The target is a lactoylglutathione lyase family protein from Methanolobus.

Target sequence: MATFVHIDIPTDNLERSKKFYSELFGWTFEKPFPDMEYYIFATKDLEGNEGIAGGMGNREEPGQSVTNFIEVPSLDEYIKKIKAAGGKVSEPMPVPGMGYLSMCEDTEGNGFGIWEGNPDAK

Starting minibinder sequence: NKKRKRISPFVVAYMIRKVRKASRGASLEDQKVALDLMKEGLKKVVEHPDEPPSREFLEELWRRIQKVKERNPNGYEVLKMLFRYLESLRQ

Predicted structure:
Amino acid sequence: MATFVHIDIPTDNLERSKKFYSELFGWTFEKPFPDMEYYIFATKDLEGNEGIAGGMGNREEPGQSVTNFIEVPSLDEYIKKIKAAGGKVSEPMPVPGMGYLSMCEDTEGNGFGIWEGNPDAK
Amino acid sequence: NKKRKRISPFVVAYMIRKVRKASRGASLEDQKVALDLMKEGLKKVVEHPDEPPSREFLEELWRRIQKVKERNPNGYEVLKMLFRYLESLRQ
């Protein structure tokens, strides 16, 4: 069984979006790179436990929507499974020392991502 | 109290994607140079999260980044963001 580990939310105005989510839902935002308009947000569930985290950055292309990332035990295995099930999958992108990531499209044209944690990634 | 948070893999992925996109106008060799410099800097943070980069490391990295500017100016701009981030860790 696999579930979500990260959510990217695109925006057309970072300050407006940060205010919206922080004031309504109590999300907190931090900017890991000082020169870059990309924030990591943290959430909590209703019991105060750590919820699913995500990123927020400027929309890179028209129509870009929220992208959910699903963690899988093997990216190579799931690339094959997704293609066989009628989806599309991009070439894996290594994240050095951390894992592998691919962008996907389901049978309905919805974009999503898959992530494999792997400390040996090059 | 002073412990640095581990960098998110999605932040690392974002930076790698950004240098790749910026470098697409350069030769394949120059694209690889920029990507390798980005990876080298990010690995320092990933593999040694509690150890700020040494001054010697940053000086050598900056020298190599400067060599990117002429043939890959857009990749150079992204690598400057990496450099400023790494400098900030020495805080």
């Amino acid at each position: 069984m696999a579930t979500f580990v990260h959510i990217d939310i695109p925006t057309d105005n970072l300050e407006r979006s940060k205010k919206f989510y922080s004031e309504l839902f109590g999300w907190t935002f931090e900017k890991p790179f000082p020169d870059m308009e990309y924030y990591i947000f943290a959430t909590k569930d209703l019991e105060g436990n750590e919820g699913i985290a995500g990123g927020m950055g400027n929309r890179e292309e028209p129509g870009q929507s929220v992208t959910n990332f699903i963690e899988v035990p093997s990216l190579d295995e799931y690339i094959k499974k997704i293609k066989a099930a009628g989806g599309k999958v991009s070439e894996p992108m290594p994240v050095p020392g951390m894992g592998y990531l691919s962008m996907c499209e389901d049978t309905e044209g919805n974009g999503f991502g898959i992530w494999e944690g792997n400390p040996d990634a090059k | 109290n002073k412990k640095r948070k581990r960098i998110s893999p999605f932040v690392v992925a974002y930076m790698i994607r950004k240098v790749r996109k910026a470098s697409r106008g350069a030769s394949l060799e120059d694209q690889k140079v920029a990507l390798d410099l980005m990876k080298e800097g990010l690995k320092k943070v990933v593999e040694h999260p509690d150890e700020p980069p040494s001054r010697e490391f940053l000086e050598e990295l900056w020298r190599r980044i400067q060599k990117v500017k002429e043939r890959n100016p857009n990749g150079y701009e992204v690598l400057k963001m990496l450099f400023r981030y790494l400098e900030s860790l020495r805080q």

All structures and binding effects here are model predictions, so experiments could tell a different story.

## Lys5→Arg

Lys5→Arg, in the loop before the binder's first helix, is predicted to be harmless. Lysine forms a salt bridge with the target's Glu30, while arginine, despite carrying the same charge, finds no lasting partner. The starting design remains the baseline.

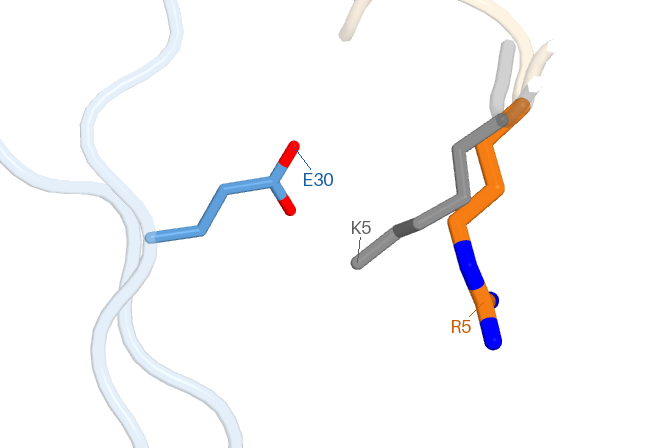
Lys5→Arg beside target Glu30, with the old side chain in gray, the new one in orange and the target in blue. In every panel, a dashed line is a polar contact in that particular model; some don't hold up in repeat predictions, and the text doesn't count them.

## Pro9→Val, Met15→Leu and Lys18→Met

Combining Pro9→Val, Met15→Leu and Lys18→Met in helix 1 is expected to reduce affinity, so the variant is dropped. Valine keeps proline's contacts with target Met98 and Trp115 and adds Val95. Leucine still meets target Phe33 and Met36, and the new methionine settles against Met36. However, binder Ile16 loses target Pro96. Proline may suit the start of this helix, but no single change can be blamed.

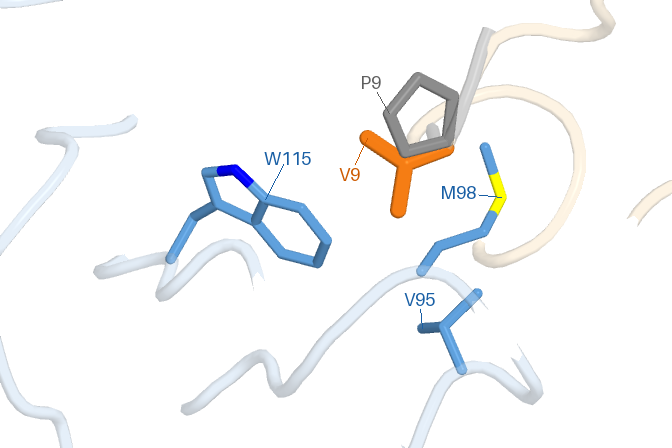
Pro9→Val with target Val95, Met98 and Trp115.

## Ile16→Val

Shortening a helix 1 side chain with Ile16→Val makes little difference in the prediction. Valine retains target Pro96 and adds Met93. Elsewhere, binder Val12 also reaches Pro96, while binder Arg17 loses its salt bridge to target Glu60. These shifts may cancel, and the baseline stays.

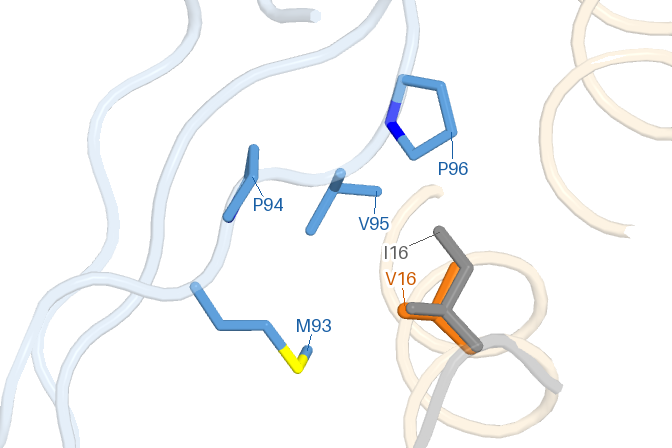
Ile16→Val beside the target stretch from Met93 to Pro96.

## Tyr85→Trp

Tyr85→Trp, in helix 4, comes out level in the prediction and is not kept. Either ring rests on target Phe33, so the larger one finds no new partner, although binder Ile16 picks up target Met93.

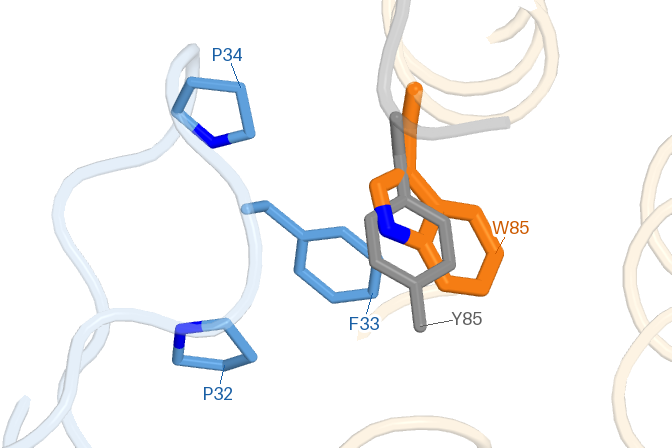
Tyr85→Trp with target Pro32, Phe33 and Pro34.

## Lys5→Ser

Lys5→Ser is expected to leave affinity about the same. The short, neutral serine gives up the salt bridge to target Glu30. Both replacements at this loop position lose that pairing without a clear cost, suggesting it contributes little. The baseline is unchanged.

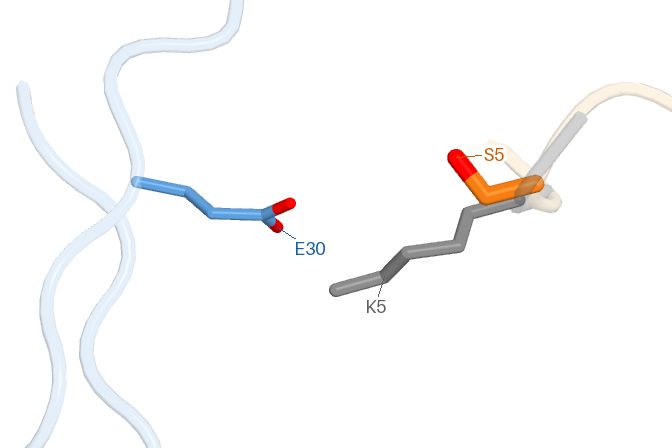
Lys5→Ser near target Glu30.

## Phe10→Tyr, Lys18→His and Arg20→Thr

Together, Phe10→Tyr, Lys18→His and Arg20→Thr in helix 1 are predicted to be harmless, and none is adopted. Tyrosine keeps an aromatic ring against target His6 and Phe69 but loses Trp115. Histidine leans on target Met36, which lysine only grazes, and threonine gives up a faint contact with target Met93.

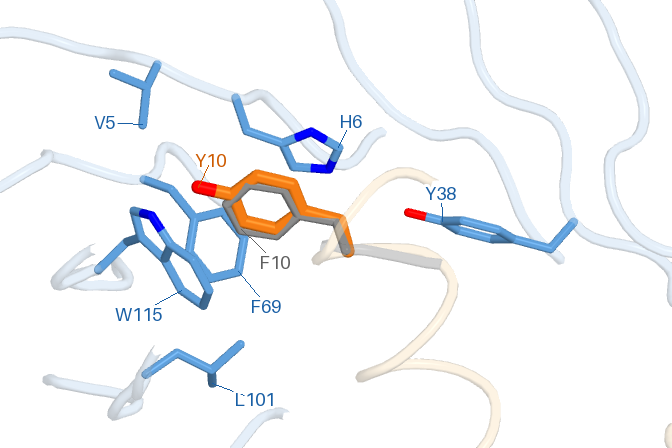
Phe10→Tyr among target residues including His6, Phe69 and Trp115.

## Arg84→Ala

By the score, Arg84→Ala in helix 4 is on a par with the baseline, which stays in place. The salt bridge to target Asp35 disappears, leaving alanine just brushing Pro34 and Asp35. Binder Arg17 also loses target Glu60, while binder Phe10 gains target Val5. Salt bridges often add little when water competes for their charges, which may be the case here.

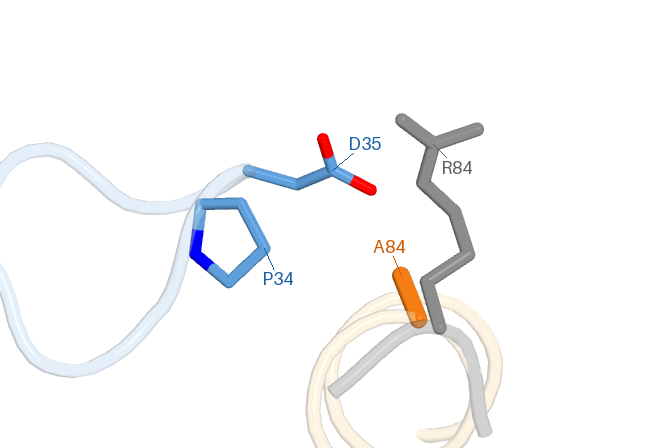
Arg84→Ala beside target Pro34 and Asp35.

## Val11→Ala

Val11→Ala, in helix 1, is expected to enhance affinity. Alanine touches the same target residues as valine: Pro32, Phe33 and Ile40. Binder Ser8 now reaches Ile40 too, and binder Arg17 meets target Met93. The smaller side chain may let the helix seat more comfortably, and alanine generally favors helices more than valine does. This variant becomes the baseline.

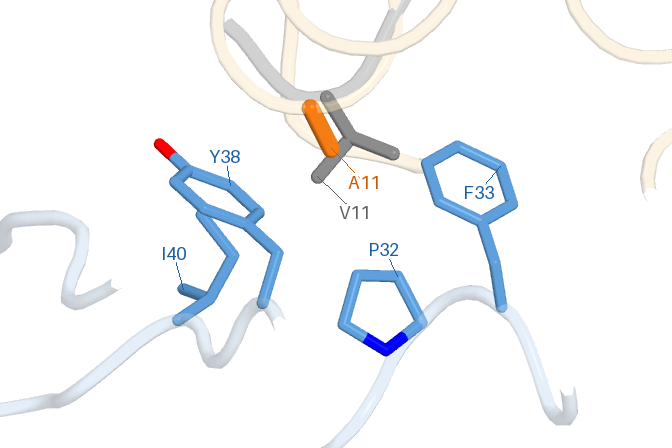
Val11→Ala with target Pro32, Phe33, Tyr38 and Ile40.

## Tyr14→Asn, Lys18→Arg and Arg84→Ala

Tyr14→Asn and Lys18→Arg in helix 1, joined by Arg84→Ala in helix 4, come out even in the prediction. Asparagine preserves tyrosine's contacts with target Met36 and Tyr38, and the new arginine stays on Met36. Alanine again forfeits the salt bridge to target Asp35. Binder Ile7 gains target Pro32 as binder Arg17 loses target Met93. None of these changes carries forward.

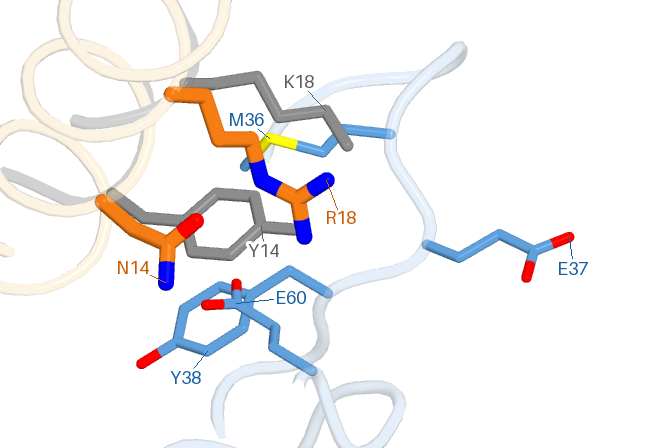
Tyr14→Asn and Lys18→Arg with target Met36, Glu37, Tyr38 and Glu60.

## Met15→Phe

Met15→Phe, in helix 1, is predicted to be neutral. The ring lies against target Phe33 and Met36 just as methionine does, while binder Met81 loses touch with Met36. This greasy patch appears to accept either shape, and the baseline keeps methionine.

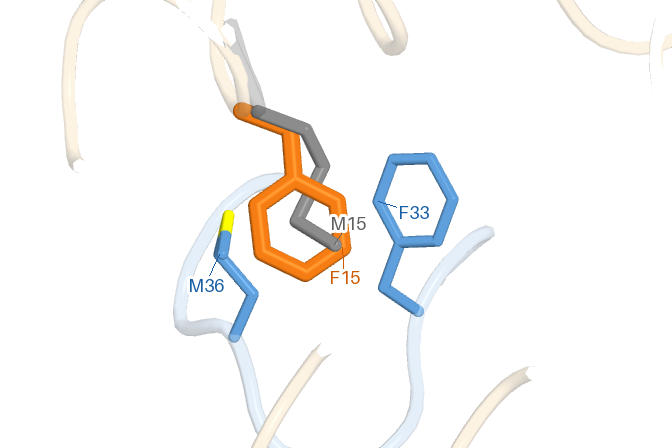
Met15→Phe beside target Phe33 and Met36.

## Arg20→Lys, Leu42→Phe and Met81→Lys

A variant with Arg20→Lys in helix 1, Leu42→Phe in helix 2 and Met81→Lys in helix 4 comes out ahead in the prediction. Phenylalanine presses against target Phe33, which leucine scarcely reaches. Binder Lys81 keeps methionine's contacts with target Asp35 and Met36, while position 20 still only skims target Met93. Binder Lys18 gains a salt bridge to target Glu60, and binder Arg84 trades its salt bridge with Asp35 for contact with target Pro34.

The aromatic pairing and the new positive charge near Asp35 are both plausible contributors, but their effects cannot be separated. All three changes join Ala11 in the baseline.

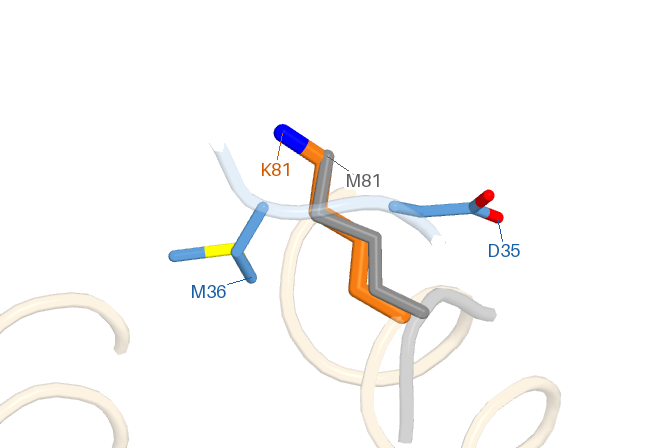
Met81→Lys with target Asp35 and Met36.

## Phe10→Ile

Phe10→Ile, in helix 1, is expected to reduce affinity sharply. In the baseline, the ring spans Val5, His6, Phe69, Leu101 and Trp115 on the target's strands. Isoleucine retains only His6, and binder Ser8 and Arg84 lose target Ile40 and Pro34, respectively. Hydrophobic character alone seems insufficient without the ring's reach, so phenylalanine stays.

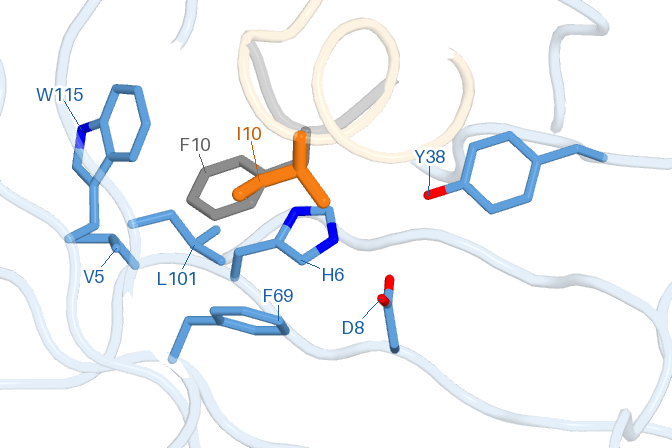
Phe10→Ile among target residues including Val5, His6, Phe69, Leu101 and Trp115.

## Arg17→Lys, Phe42→Tyr and Val46→Leu

Arg17→Lys in helix 1, with Phe42→Tyr and Val46→Leu in helix 2, is far inferior by the score and is discarded. Lysine gains target Met93, and leucine keeps valine's contacts with target Gly97 and Met98. Tyrosine leaves target Phe33 and hydrogen bonds to the backbone of Pro96, while binder Phe10 loses target Leu101. Exchanging nonpolar contact for a hydrogen bond may be a poor trade, though any of the changes could be responsible.

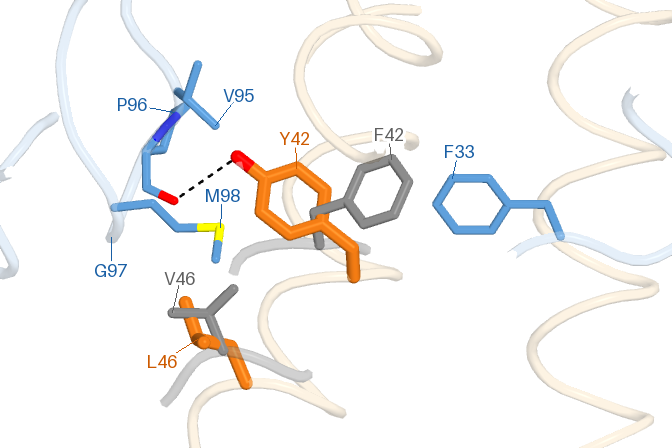
Val46→Leu and Phe42→Tyr with target Phe33 and Val95 through Met98.

## Phe10→Val

Phe10→Val is predicted to be very harmful. Of the ring's target partners, valine keeps only His6. It also touches target Ile40, which binder Ser8 no longer reaches. As with isoleucine, a short, branched side chain apparently cannot fill this site, and the baseline stands.

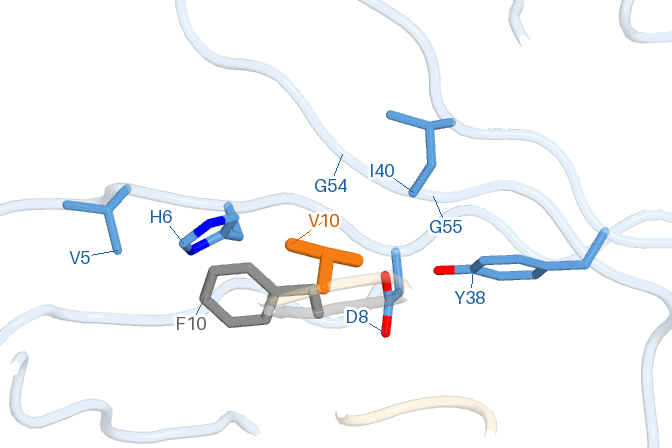
Phe10→Val among target residues including Val5, His6, Tyr38 and Ile40.

## Ser8→Met, Tyr14→Phe and Lys81→Glu

With Ser8→Met in the opening loop, Tyr14→Phe in helix 1 and Lys81→Glu in helix 4, this variant comes out far behind in the prediction. Methionine loses serine's contact with target Ile40. Phenylalanine keeps target Tyr38 but swaps Met36 for Gly57 and Glu60, and glutamate hardly reaches target Asp35 and Met36.

Repulsion from Asp35 would fit the observation that neutral methionine and positive lysine both sit closer, but that effect is not isolated. New polar links from binder Lys21 and Arg24 to target Glu60 and Glu61 do not rescue the variant, which is set aside.

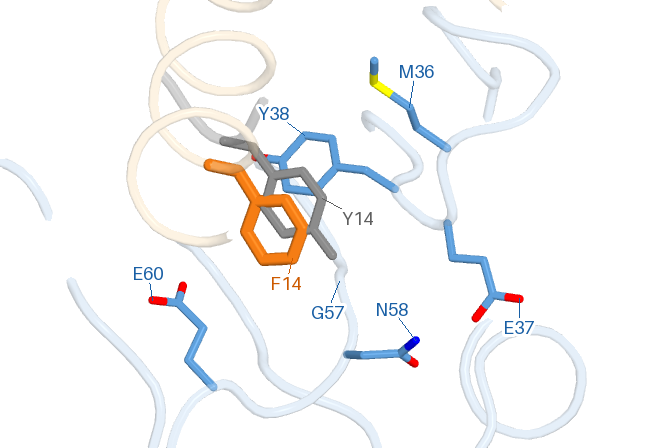
Tyr14→Phe with target residues including Met36, Tyr38, Gly57 and Glu60.

## Lys32→Gln, Val46→Ile and His48→Arg

Lys32→Gln and Val46→Ile in helix 2, plus His48→Arg in the following loop, are predicted to be harmless. Isoleucine covers target Gly97 and Met98 as valine does, and binder positions 32 and 48 have no persistent target contact before or after. The baseline is retained.

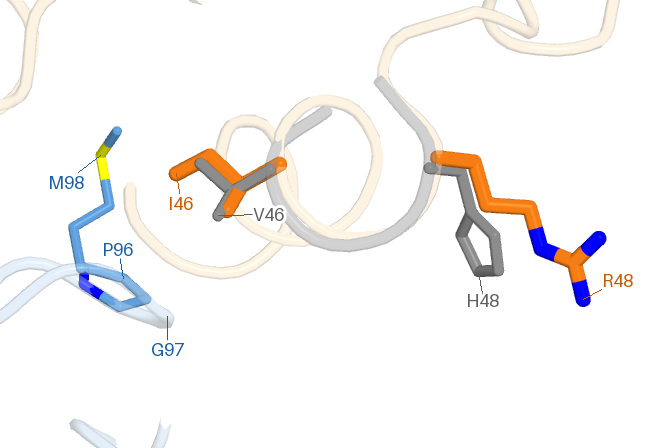
Val46→Ile and His48→Arg with target Pro96, Gly97 and Met98.

## What this target wants

The best design carries Val11→Ala, Arg20→Lys, Leu42→Phe and Met81→Lys. It comes out far ahead of the start in the prediction, with a confidently modelled interface.

Final sequence: NKKRKRISPFAVAYMIRKVKKASRGASLEDQKVALDLMKEGFKKVVEHPDEPPSREFLEELWRRIQKVKERNPNGYEVLKKLFRYLESLRQ

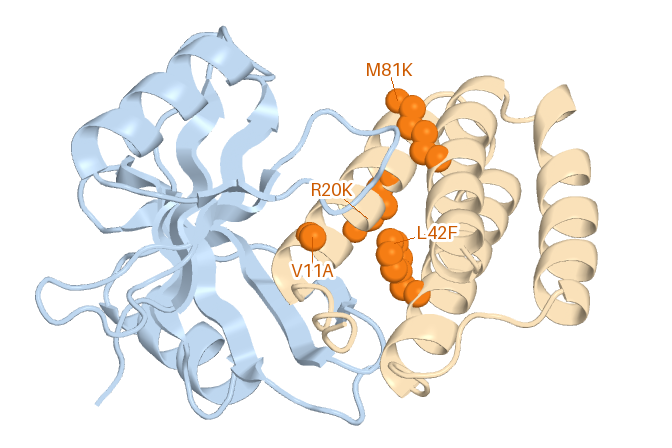
The final complex, with the target in pale blue, the binder in pale orange and side chains that differ from the start as orange spheres.

The predictions favor a largely hydrophobic interface built around binder helix 1. Position 10 needs an aromatic ring against the target's strands, with phenylalanine fitting well and tyrosine tolerated in combination. Position 11 does better with alanine than valine beside target Pro32, Phe33 and Ile40. Binder Pro9, Val12 and Val46 gather around target Met98, while binder positions 15 and 85 accept more than one bulky side chain against target Phe33.

The favored design also places Phe42 against target Phe33 and Lys81 beside target Asp35, though these are supported only as a group with Lys20. Salt bridges from binder Lys5 and Arg84 appear dispensable. The predictions argue most clearly against isoleucine or valine at position 10. More tentatively, since each was tested alongside other changes, they discourage a bulky residue at position 8, tyrosine at 42 and a negative charge at 81.